# Designing an antibody Fv against a VTC domain-containing protein

Target, a VTC domain-containing protein: MATSRAPFAHASEAELARLFDFYRIVWEYEPRSFPIAWDDRGSPVEFFTPDFYLPEHDVYVEVTVAKPERNARKNRKLRLMRSHHPGINVKLFRRRDVERVFSRSLKRAS

Starting Fv: VH: EVQLVESGGGLVQPGGSLRLSCAASGYTFSRYGINWVRQAPGKGLEWMGWILVSTGRPIYADSVKGRFTFSLDTSKSTAYLQMNSLRAEDTAVYYCARNSGGGGRFYWGQGTLVTVSS VL: DIQMTQSPSSLSASVGDRVTITCKASQNVYDDLAWYQQKPGKAPKALIYSASGLQSGVPYRFSGSGSGTDFTLTISSLQPEDFATYYCQQKFFLLYTFGQGTKVEIK

This is the structural model for those sequences.
Amino acid sequence: MATSRAPFAHASEAELARLFDFYRIVWEYEPRSFPIAWDDRGSPVEFFTPDFYLPEHDVYVEVTVAKPERNARKNRKLRLMRSHHPGINVKLFRRRDVERVFSRSLKRAS
Amino acid sequence: EVQLVESGGGLVQPGGSLRLSCAASGYTFSRYGINWVRQAPGKGLEWMGWILVSTGRPIYADSVKGRFTFSLDTSKSTAYLQMNSLRAEDTAVYYCARNSGGGGRFYWGQGTLVTVSS
Amino acid sequence: DIQMTQSPSSLSASVGDRVTITCKASQNVYDDLAWYQQKPGKAPKALIYSASGLQSGVPYRFSGSGSGTDFTLTISSLQPEDFATYYCQQKFFLLYTFGQGTKVEIK
């Protein structure tokens, strides 16, 4: 098998990937980009690439920092995703969200 | 167009077992998960869990784990709820429901009544 | 598990009244909150998705608002067909939970 742990763009993404591994969640890094804006000729000019896809849960995950003003850009992208790609499940996750959602997987092993 | 039809409900004695079926049609079965939701007479909706059709991986709510099992027959586009060691408090209408992908609503079946009584 | 608490548990109202139902999540669920209407003997019907999105075919007198932990369903002018039980549901944690319901009754 080659390589390739993805080169993460930010430390928070690497941290979330390690947390997914800890909870034994299968993940893919940036596997798909979605057009969210077009020019007047109908050509896509802006794309959104969620940080992760979790195939076992059929959910795309965007890593978020909890500041409202820092999240304004991500909130716009998610609004456009819901408008233009309504069948795609995209969620904003922080570390604590992964812990809250997936911590039960470890407890079931006991 | 999207249709979910529950079946297999009925009267069963305490301690008994029953398997409910959820036959799905009008969409690609493997693309969506199937949720189970129950409602006791006069009570609210209780989400019981769901099963991812693509992986067969079930996720159970705490209230039902241990006695109930979700399963699939993908060749028949059907989900199953196996209920064991039934108790009177399991008396409810049982629904299966499919999410609309990322769009947020369930597509609901009509429900099937399970009555657990001596 | 995340808990969803609705207020009030029931209310009495007249046709034409403005009705407000609230739903509080025990943890941040962002905008992954849906509202449903259920009449006796029927499966629930979706009204609102993503906290504020109106489902197709739902009358404009229904609206949803809120984010995070505090959400509101509003019926601007209650109609005879709106007497029903209403539920919120969170879908963020992939362990989807319903509120206990709010019964809207004729006064």
């Amino acid at each position: 098998m080659a390589t390739s742990r993805a080169p993460f763009a930010h430390a928070s993404e690497a941290e979330l990937a390690r947390l997914f591994d800890f909870y034994r969640i299968v993940w893919e890094y940036e596997p798909r980009s979605f057009p969210i804006a077009w020019d007047d000729r109908g050509s896509p000019v802006e794309f959104f690439t969620p940080d992760f896809y979790l195939p076992e849960h059929d959910v795309y995950v965007e890593v978020t920092v909890a500041k409202p003003e820092r999240n304004a850009r991500k909130n716009r992208k998610l609004r456009l995703m819901r408008s233009h790609h309504p069948g795609i499940n995209v969620k904003l996750f922080r570390r604590r969200d992964v812990e809250r959602v997936f911590s039960r997987s470890l407890k079931r092993a006991s | 167009e999207v249709q979910l039809v529950e079946s297999g409900g009925g009267l069963v004695q305490p301690g008994g077992s029953l398997r409910l079926s959820c036959a799905a049609s009008g969409y690609t079965f493997s693309r969506y998960g199937i949720n189970w939701v129950r409602q006791a007479p006069g009570k609210g909706l209780e989400w019981m869990g769901w099963i991812l059709v693509s992986t067969g991986r079930p996720i159970y709510a705490d209230s039902v784990k241990g006695r109930f099992t979700f399963s699939l027959d993908t060749s028949k586009s059907t989900a199953y709820l196996q209920m064991n060691s039934l108790r009177a408090e399991d008396t409810a209408v049982y629904y299966c429901a499919r999410n609309s992908g990322g769009g947020g609503r369930f597509y609901w079946g009509q429900g099937t009544l399970v009555t657990v009584s001596s | 598990d995340i808990q969803m608490t609705q207020s009030p548990s029931s209310l009495s109202a007249s046709v034409g009244d403005r009705v407000t139902i609230t739903c509080k999540a025990s943890q941040n669920v962002y905008d992954d909150l849906a509202w449903y209407q259920q009449k006796p003997g029927k499966a629930p019907k979706a009204l609102i998705y993503s906290a504020s999105g109106l489902q197709s075919g739902v009358p404009y007198r229904f609206s949803g608002s809120g984010s995070g932990t505090d959400f509101t369903l509003t019926i601007s002018s209650l109609q005879p067909e709106d007497f029903a039980t209403y539920y919120c549901q969170q879908k963020f944690f992939l362990l989807y939970t319903f509120g206990q319901g709010t019964k809207v009754e004729i006064k």

The target site spans loops (P55–H57, P86–N89), strand residues such as D58, K91 and F93, and helical residues including R82, D97, V101 and F102. Target residues have no prefix, while H: and L: mark the antibody's heavy and light chains, each numbered sequentially.

All structures and binding outcomes here are computed, with no experiment behind them. Each step is compared with the parent, the best design so far.

## Step 1: H:G101H

H:G101 sits in CDR-H3, with unknown contacts because the starting Fv has no reliable pose. Should we expect H:G101H to leave binding intact, or change it?

Change it, for the worse, the model predicts. The variant cannot be placed reliably either, so no contact explains the decline. The starting Fv stays the parent.

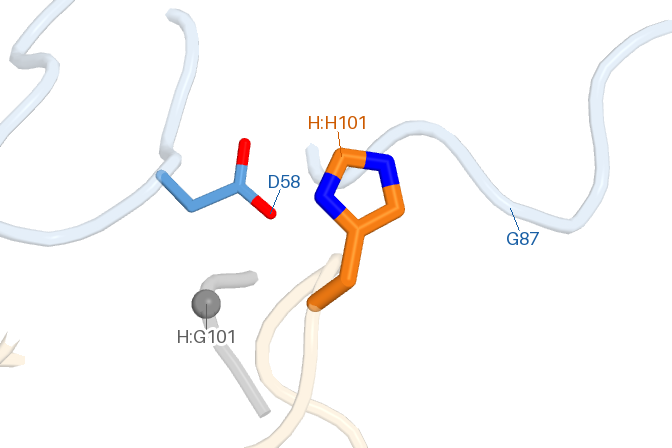
H:G101H near D58 and G87, with the parent overlaid on the new pose, the old side chain gray, the new one orange and target residues blue. Each close-up shows one of several predicted models, with close polar atoms joined by dashes; the discussion ignores those that don't recur across predictions.

## Step 2: H:P58A+H:G101H+H:F106A

H:P58 in CDR-H2 and H:G101 and H:F106 in CDR-H3 have no defined contacts. Might H:P58A+H:G101H+H:F106A be expected to bind more poorly?

No; it should bind far better, and it becomes the parent. H:H101 forms a backbone-to-backbone hydrogen bond with P86 and rests against I88 and N89. Neither alanine makes a lasting contact, yet histidine alone is unfavorable, so one or both may help by reshaping the loops.

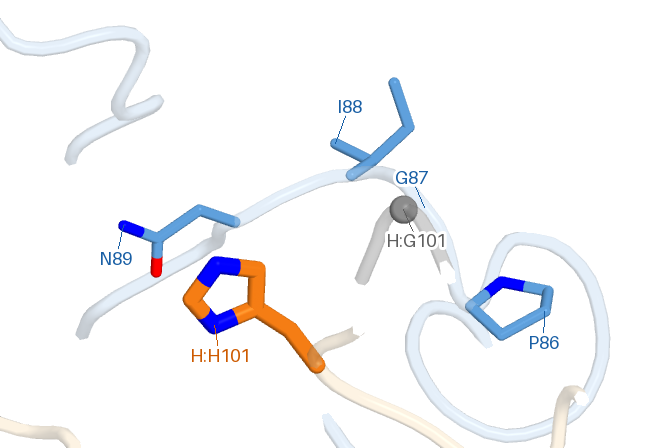
H:G101H beside P86–N89, with the parent overlaid on the new pose.

## Step 3: H:N99K

H:N99 in CDR-H3 has no consistent target partner. In the model, does H:N99K tighten or loosen the complex?

It tightens the complex, and the replacement is kept. The lysine forms a salt bridge with D58, and H:W50 now meets D58 too. A longer, positive side chain probably reaches a carboxylate that asparagine cannot.

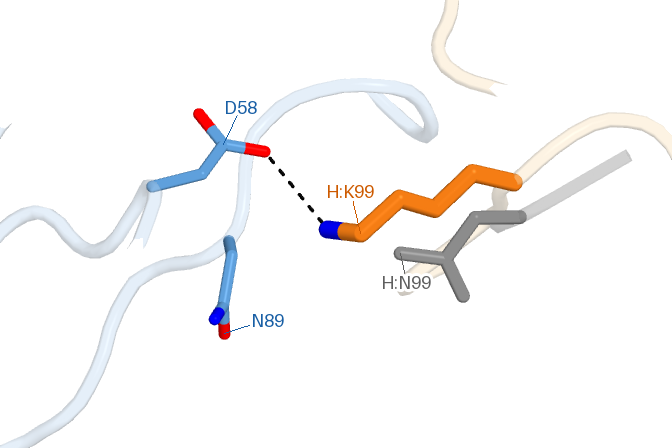
H:N99K with D58 and N89.

## Step 4: L:S50L

L:S50 in CDR-L2 grazes R82. Will L:S50L let the Fv engage the target more strongly?

No, less strongly by prediction, so serine stays. Leucine finds no stable contact, and its hydrophobic bulk may be unsuited to this polar edge.

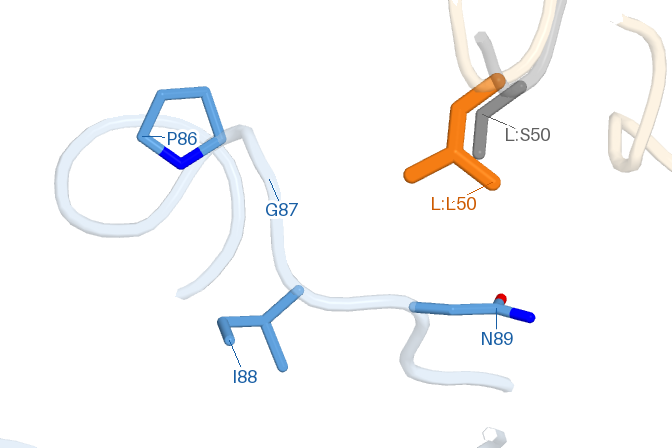
L:S50L with P86–N89, the parent overlaid on the new pose.

## Step 5: H:W50N+L:Q27W+L:Y30L

H:W50 in CDR-H2 lies against H57 and D58. In CDR-L1, L:Q27 brushes R100, while L:Y30 contacts P68 and D97 and hydrogen-bonds to R94 and D97. True or false: relative to the parent, H:W50N+L:Q27W+L:Y30L would favor binding?

False; predicted binding is far worse, and the parent stands. The Fv no longer settles into a dependable pose. Losing two aromatic contact residues is a plausible cause, though no single replacement can be blamed.

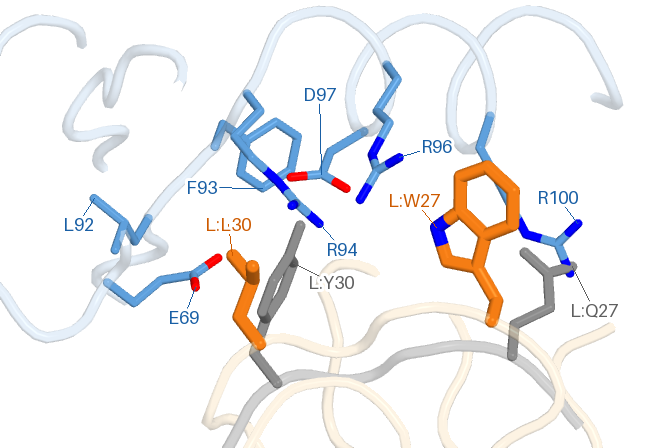
L:Y30L and L:Q27W with target residues including R94, D97 and R100.

## Step 6: H:R57K+H:S100L+L:Y30Q

H:R57 in CDR-H2 leans on E56, H:S100 in CDR-H3 skims P86, and L:Y30 engages P68, R94 and D97. Should we expect H:R57K+H:S100L+L:Y30Q to leave binding intact, or change it?

Leave it about intact, according to the model, so the parent stays. H:K57 only brushes P55, H:L100 sits against P86, and L:Q30 keeps P68 while hydrogen-bonding to the backbone of target L92. Gains and losses may cancel.

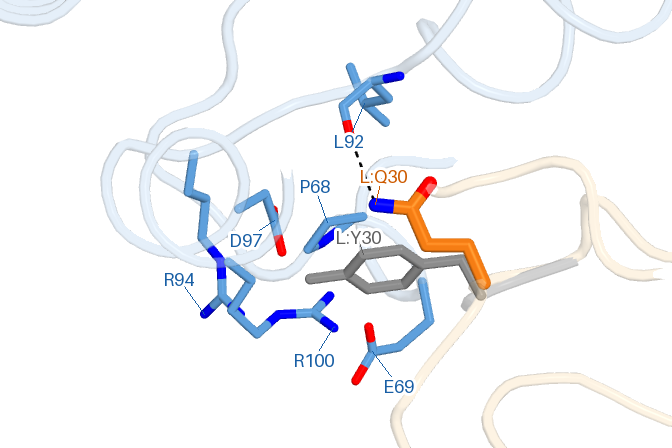
L:Y30Q with target residues including P68, L92, R94 and D97.

## Step 7: H:G103D

H:G103 in CDR-H3 shares a backbone-to-backbone hydrogen bond with R82. Might H:G103D be expected to bind more poorly?

No; predicted binding is similar, and glycine is retained. The backbone bond survives, and L:S50 gains a hydrogen bond to R82. The position probably tolerates aspartate because its contact runs through the main chain.

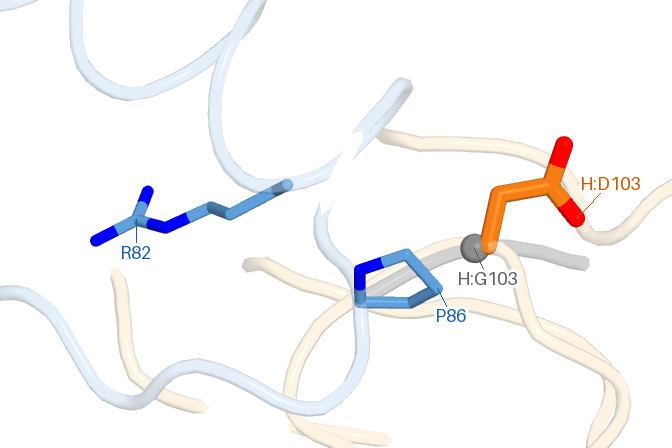
H:G103D with R82 and P86.

## Step 8: H:L52H+H:G102W+L:Y30H

H:L52 in CDR-H2 touches D58, H:G102 in CDR-H3 bonds backbone to backbone with P86, and L:Y30 meets P68, R94 and D97. In the model, does H:L52H+H:G102W+L:Y30H tighten or loosen the complex?

It loosens the complex greatly, and the set is dropped. H:H52 still touches D58. H:W102 keeps the P86 bond, spreads over R82, P86, N89 and V90, and bonds to the I88 backbone. L:H30 contacts P68 and hydrogen-bonds to E69 and D97. New salt bridges join H:R57 to E56 and H:D62 to R108.

However, H:K99 loses its bridge to D58, H:H101 its bond to P86, and H:Y32 its contact with G87. These losses may outweigh the additions, though which replacement causes them is unresolved.

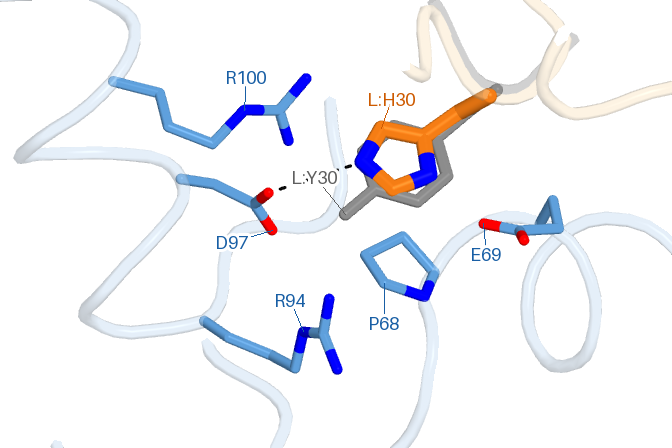
L:Y30H with P68, E69, R94, D97 and R100.

## Step 9: L:L94D

L:L94 in CDR-L3 nestles against H57, V101 and F102. Will L:L94D let the Fv engage the target more strongly?

No, weaker binding is predicted, and leucine stays. Aspartate touches and hydrogen-bonds to H57 but gives up V101 and F102. Neighboring contacts rearrange, and H:D62 loses its salt bridge with R104. This hydrophobic patch probably prefers a nonpolar partner to a charge.

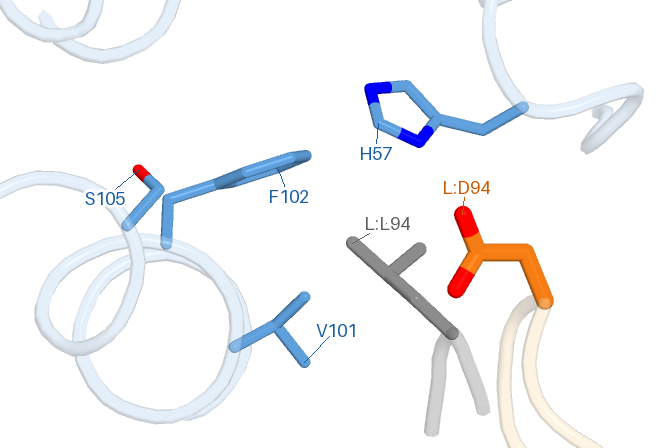
L:L94D with H57, V101, F102 and S105.

## Step 10: L:F92M

L:F92 in CDR-L3 covers K91, F93, D97 and V101. True or false: relative to the parent, L:F92M would favor binding?

False; computed binding is about the same, and phenylalanine remains. Methionine keeps only K91 and F93, suggesting that a flexible hydrophobic side chain can supply the packing that matters here.

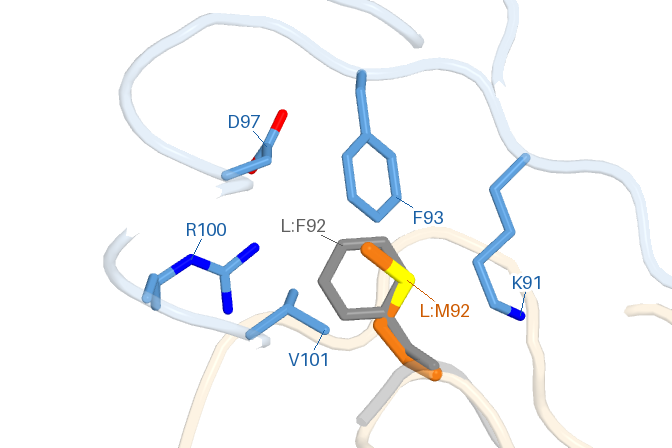
L:F92M with K91, F93, D97, R100 and V101.

## Step 11: L:D32M

L:D32 in CDR-L1 forms a salt bridge with K91. Should we expect L:D32M to leave binding intact, or change it?

Change it, much for the worse in the prediction, so aspartate stays. The Fv adopts a different pose, with methionine against H57 and F102. The lost charge pair likely helps orient the antibody.

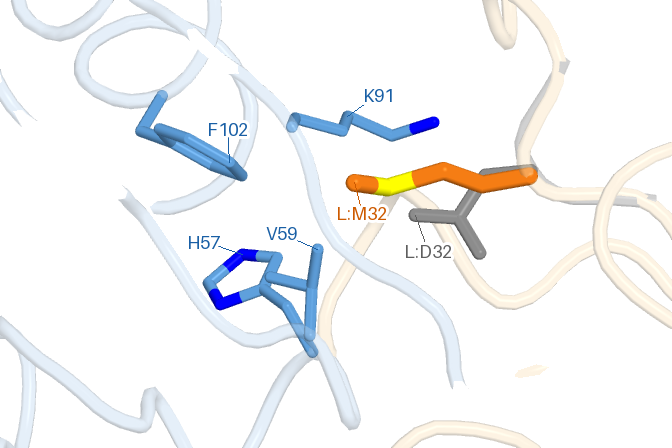
L:D32M with H57, V59, K91 and F102, the parent overlaid on the new pose.

## Step 12: H:K99V+L:Y30K+L:F92M

H:K99 pairs with D58, L:Y30 engages P68, R94 and D97, and L:F92 covers K91, F93, D97 and V101. Might H:K99V+L:Y30K+L:F92M be expected to bind more poorly?

Yes, far poorer binding is expected, and the parent stands. The pose shifts, H:V99 has no lasting partner, and H:W50 also leaves D58. L:K30 forms a salt bridge with D97 and bonds to the backbone of target L92, while L:M92 touches F93 and D97. Given steps 3 and 10, losing the D58 bridge is a likelier cause than the methionine, but L:Y30K may contribute.

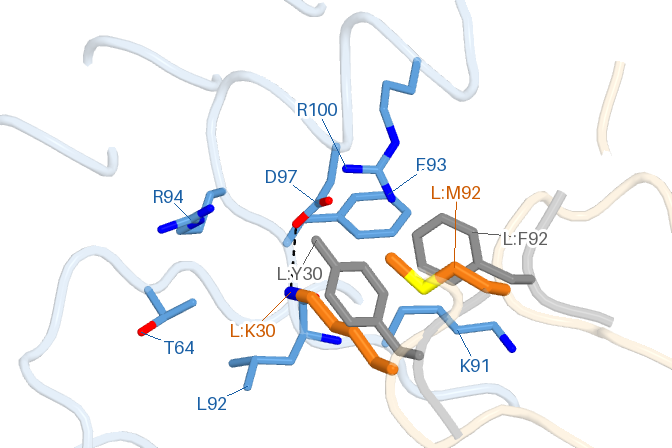
L:F92M and L:Y30K with target residues including K91, L92, F93 and D97.

## Step 13: L:S50D

L:S50 makes only glancing contact with R82. In the model, does L:S50D tighten or loosen the complex?

It loosens the complex and is not kept. Aspartate gains a salt bridge with R82, but H:G102 loses its backbone bond to P86. Since leucine also fares worse, a small, neutral residue may fit best here.

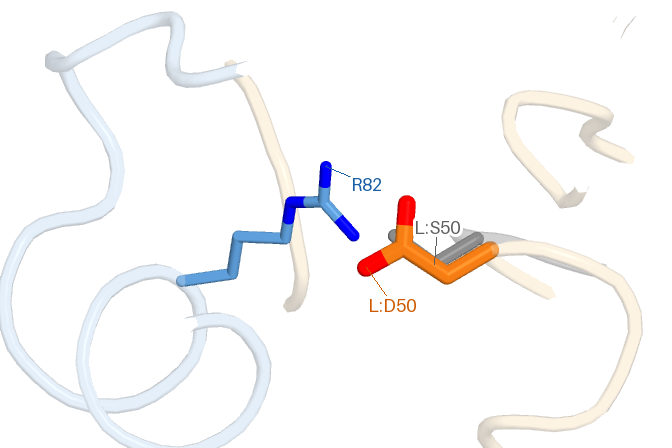
L:S50D with R82.

## Step 14: H:H101N

H:H101 bonds to the P86 backbone and rests on I88 and N89. Will H:H101N let the Fv engage the target more strongly?

No, less strongly as modelled, so histidine stays. Asparagine preserves the backbone bond and the N89 contact but misses I88, suggesting that the ring provides useful packing.

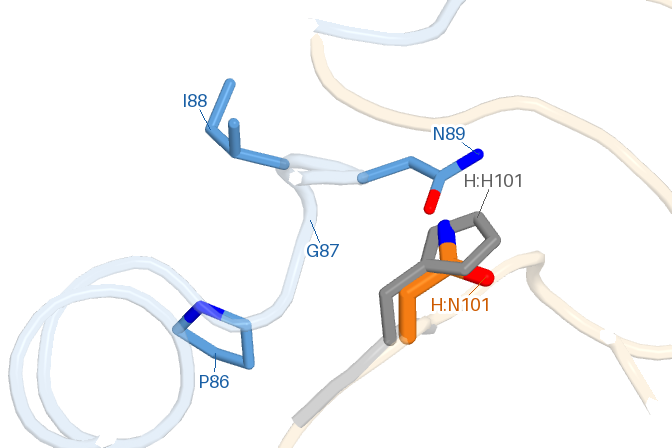
H:H101N with P86–N89.

## Step 15: L:D32T

The carboxylate of L:D32 pairs with K91. True or false: relative to the parent, L:D32T would favor binding?

False; it is predicted to disfavor binding greatly, and the parent is kept. No reliable pose emerges. Polar threonine, like nonpolar methionine, fails to stand in for aspartate, which points to the negative charge as the likely requirement.

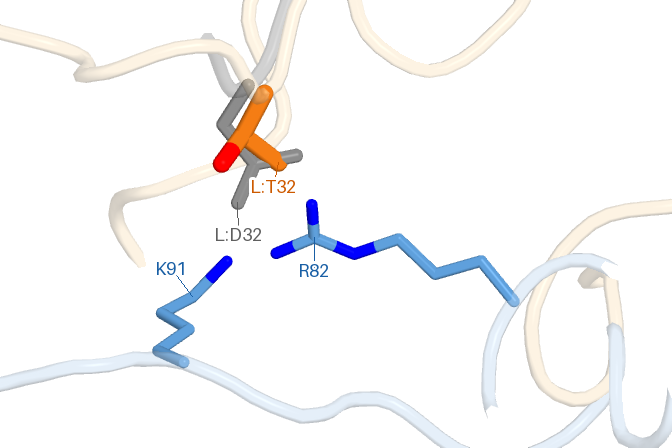
L:D32T with R82 and K91, the variant overlaid on the parent's pose.

## Which design comes out best?

The step 3 design, carrying H:P58A+H:N99K+H:G101H+H:F106A, has a confidently modelled interface and is predicted to bind far better than the starting Fv.

Its sequence: VH: EVQLVESGGGLVQPGGSLRLSCAASGYTFSRYGINWVRQAPGKGLEWMGWILVSTGRAIYADSVKGRFTFSLDTSKSTAYLQMNSLRAEDTAVYYCARKSHGGGRAYWGQGTLVTVSS VL: DIQMTQSPSSLSASVGDRVTITCKASQNVYDDLAWYQQKPGKAPKALIYSASGLQSGVPYRFSGSGSGTDFTLTISSLQPEDFATYYCQQKFFLLYTFGQGTKVEIK

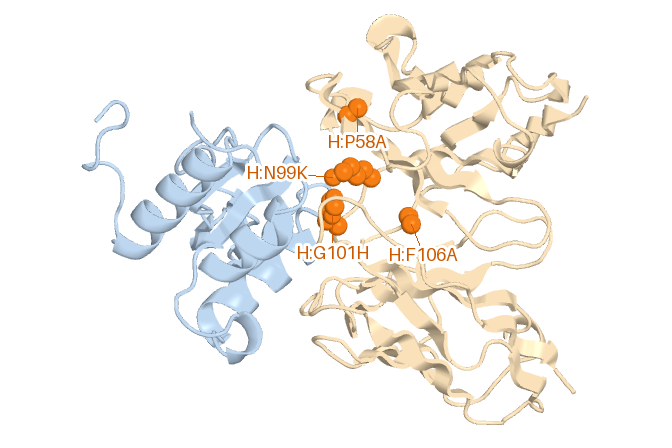
The whole final complex, with the target pale blue, the Fv pale orange and side chains that differ from the start as orange spheres.

## What does this target want from a binder?

The predictions favor two charge pairs: aspartate at L:32 facing K91, and lysine at H:99 facing D58, which H:W50 and H:L52 also contact. They favor histidine at H:101 against I88 and N89, within a CDR-H3 whose backbone bonds to P86 and R82. The alanines at H:58 and H:106 may support that arrangement indirectly.

Hydrophobic CDR-L3 residues suit the patch around F93, V101 and F102: leucine at L:94, and phenylalanine or methionine at L:92. Tyrosine at L:30 links P68, R94 and D97, although its contribution is never tested alone.

The predictions argue against removing either charge pair, putting aspartate at L:94, or replacing the small L:S50 with leucine or aspartate. Added contacts, even salt bridges, appear to be a poor trade when the backbone bonds to P86 are disturbed.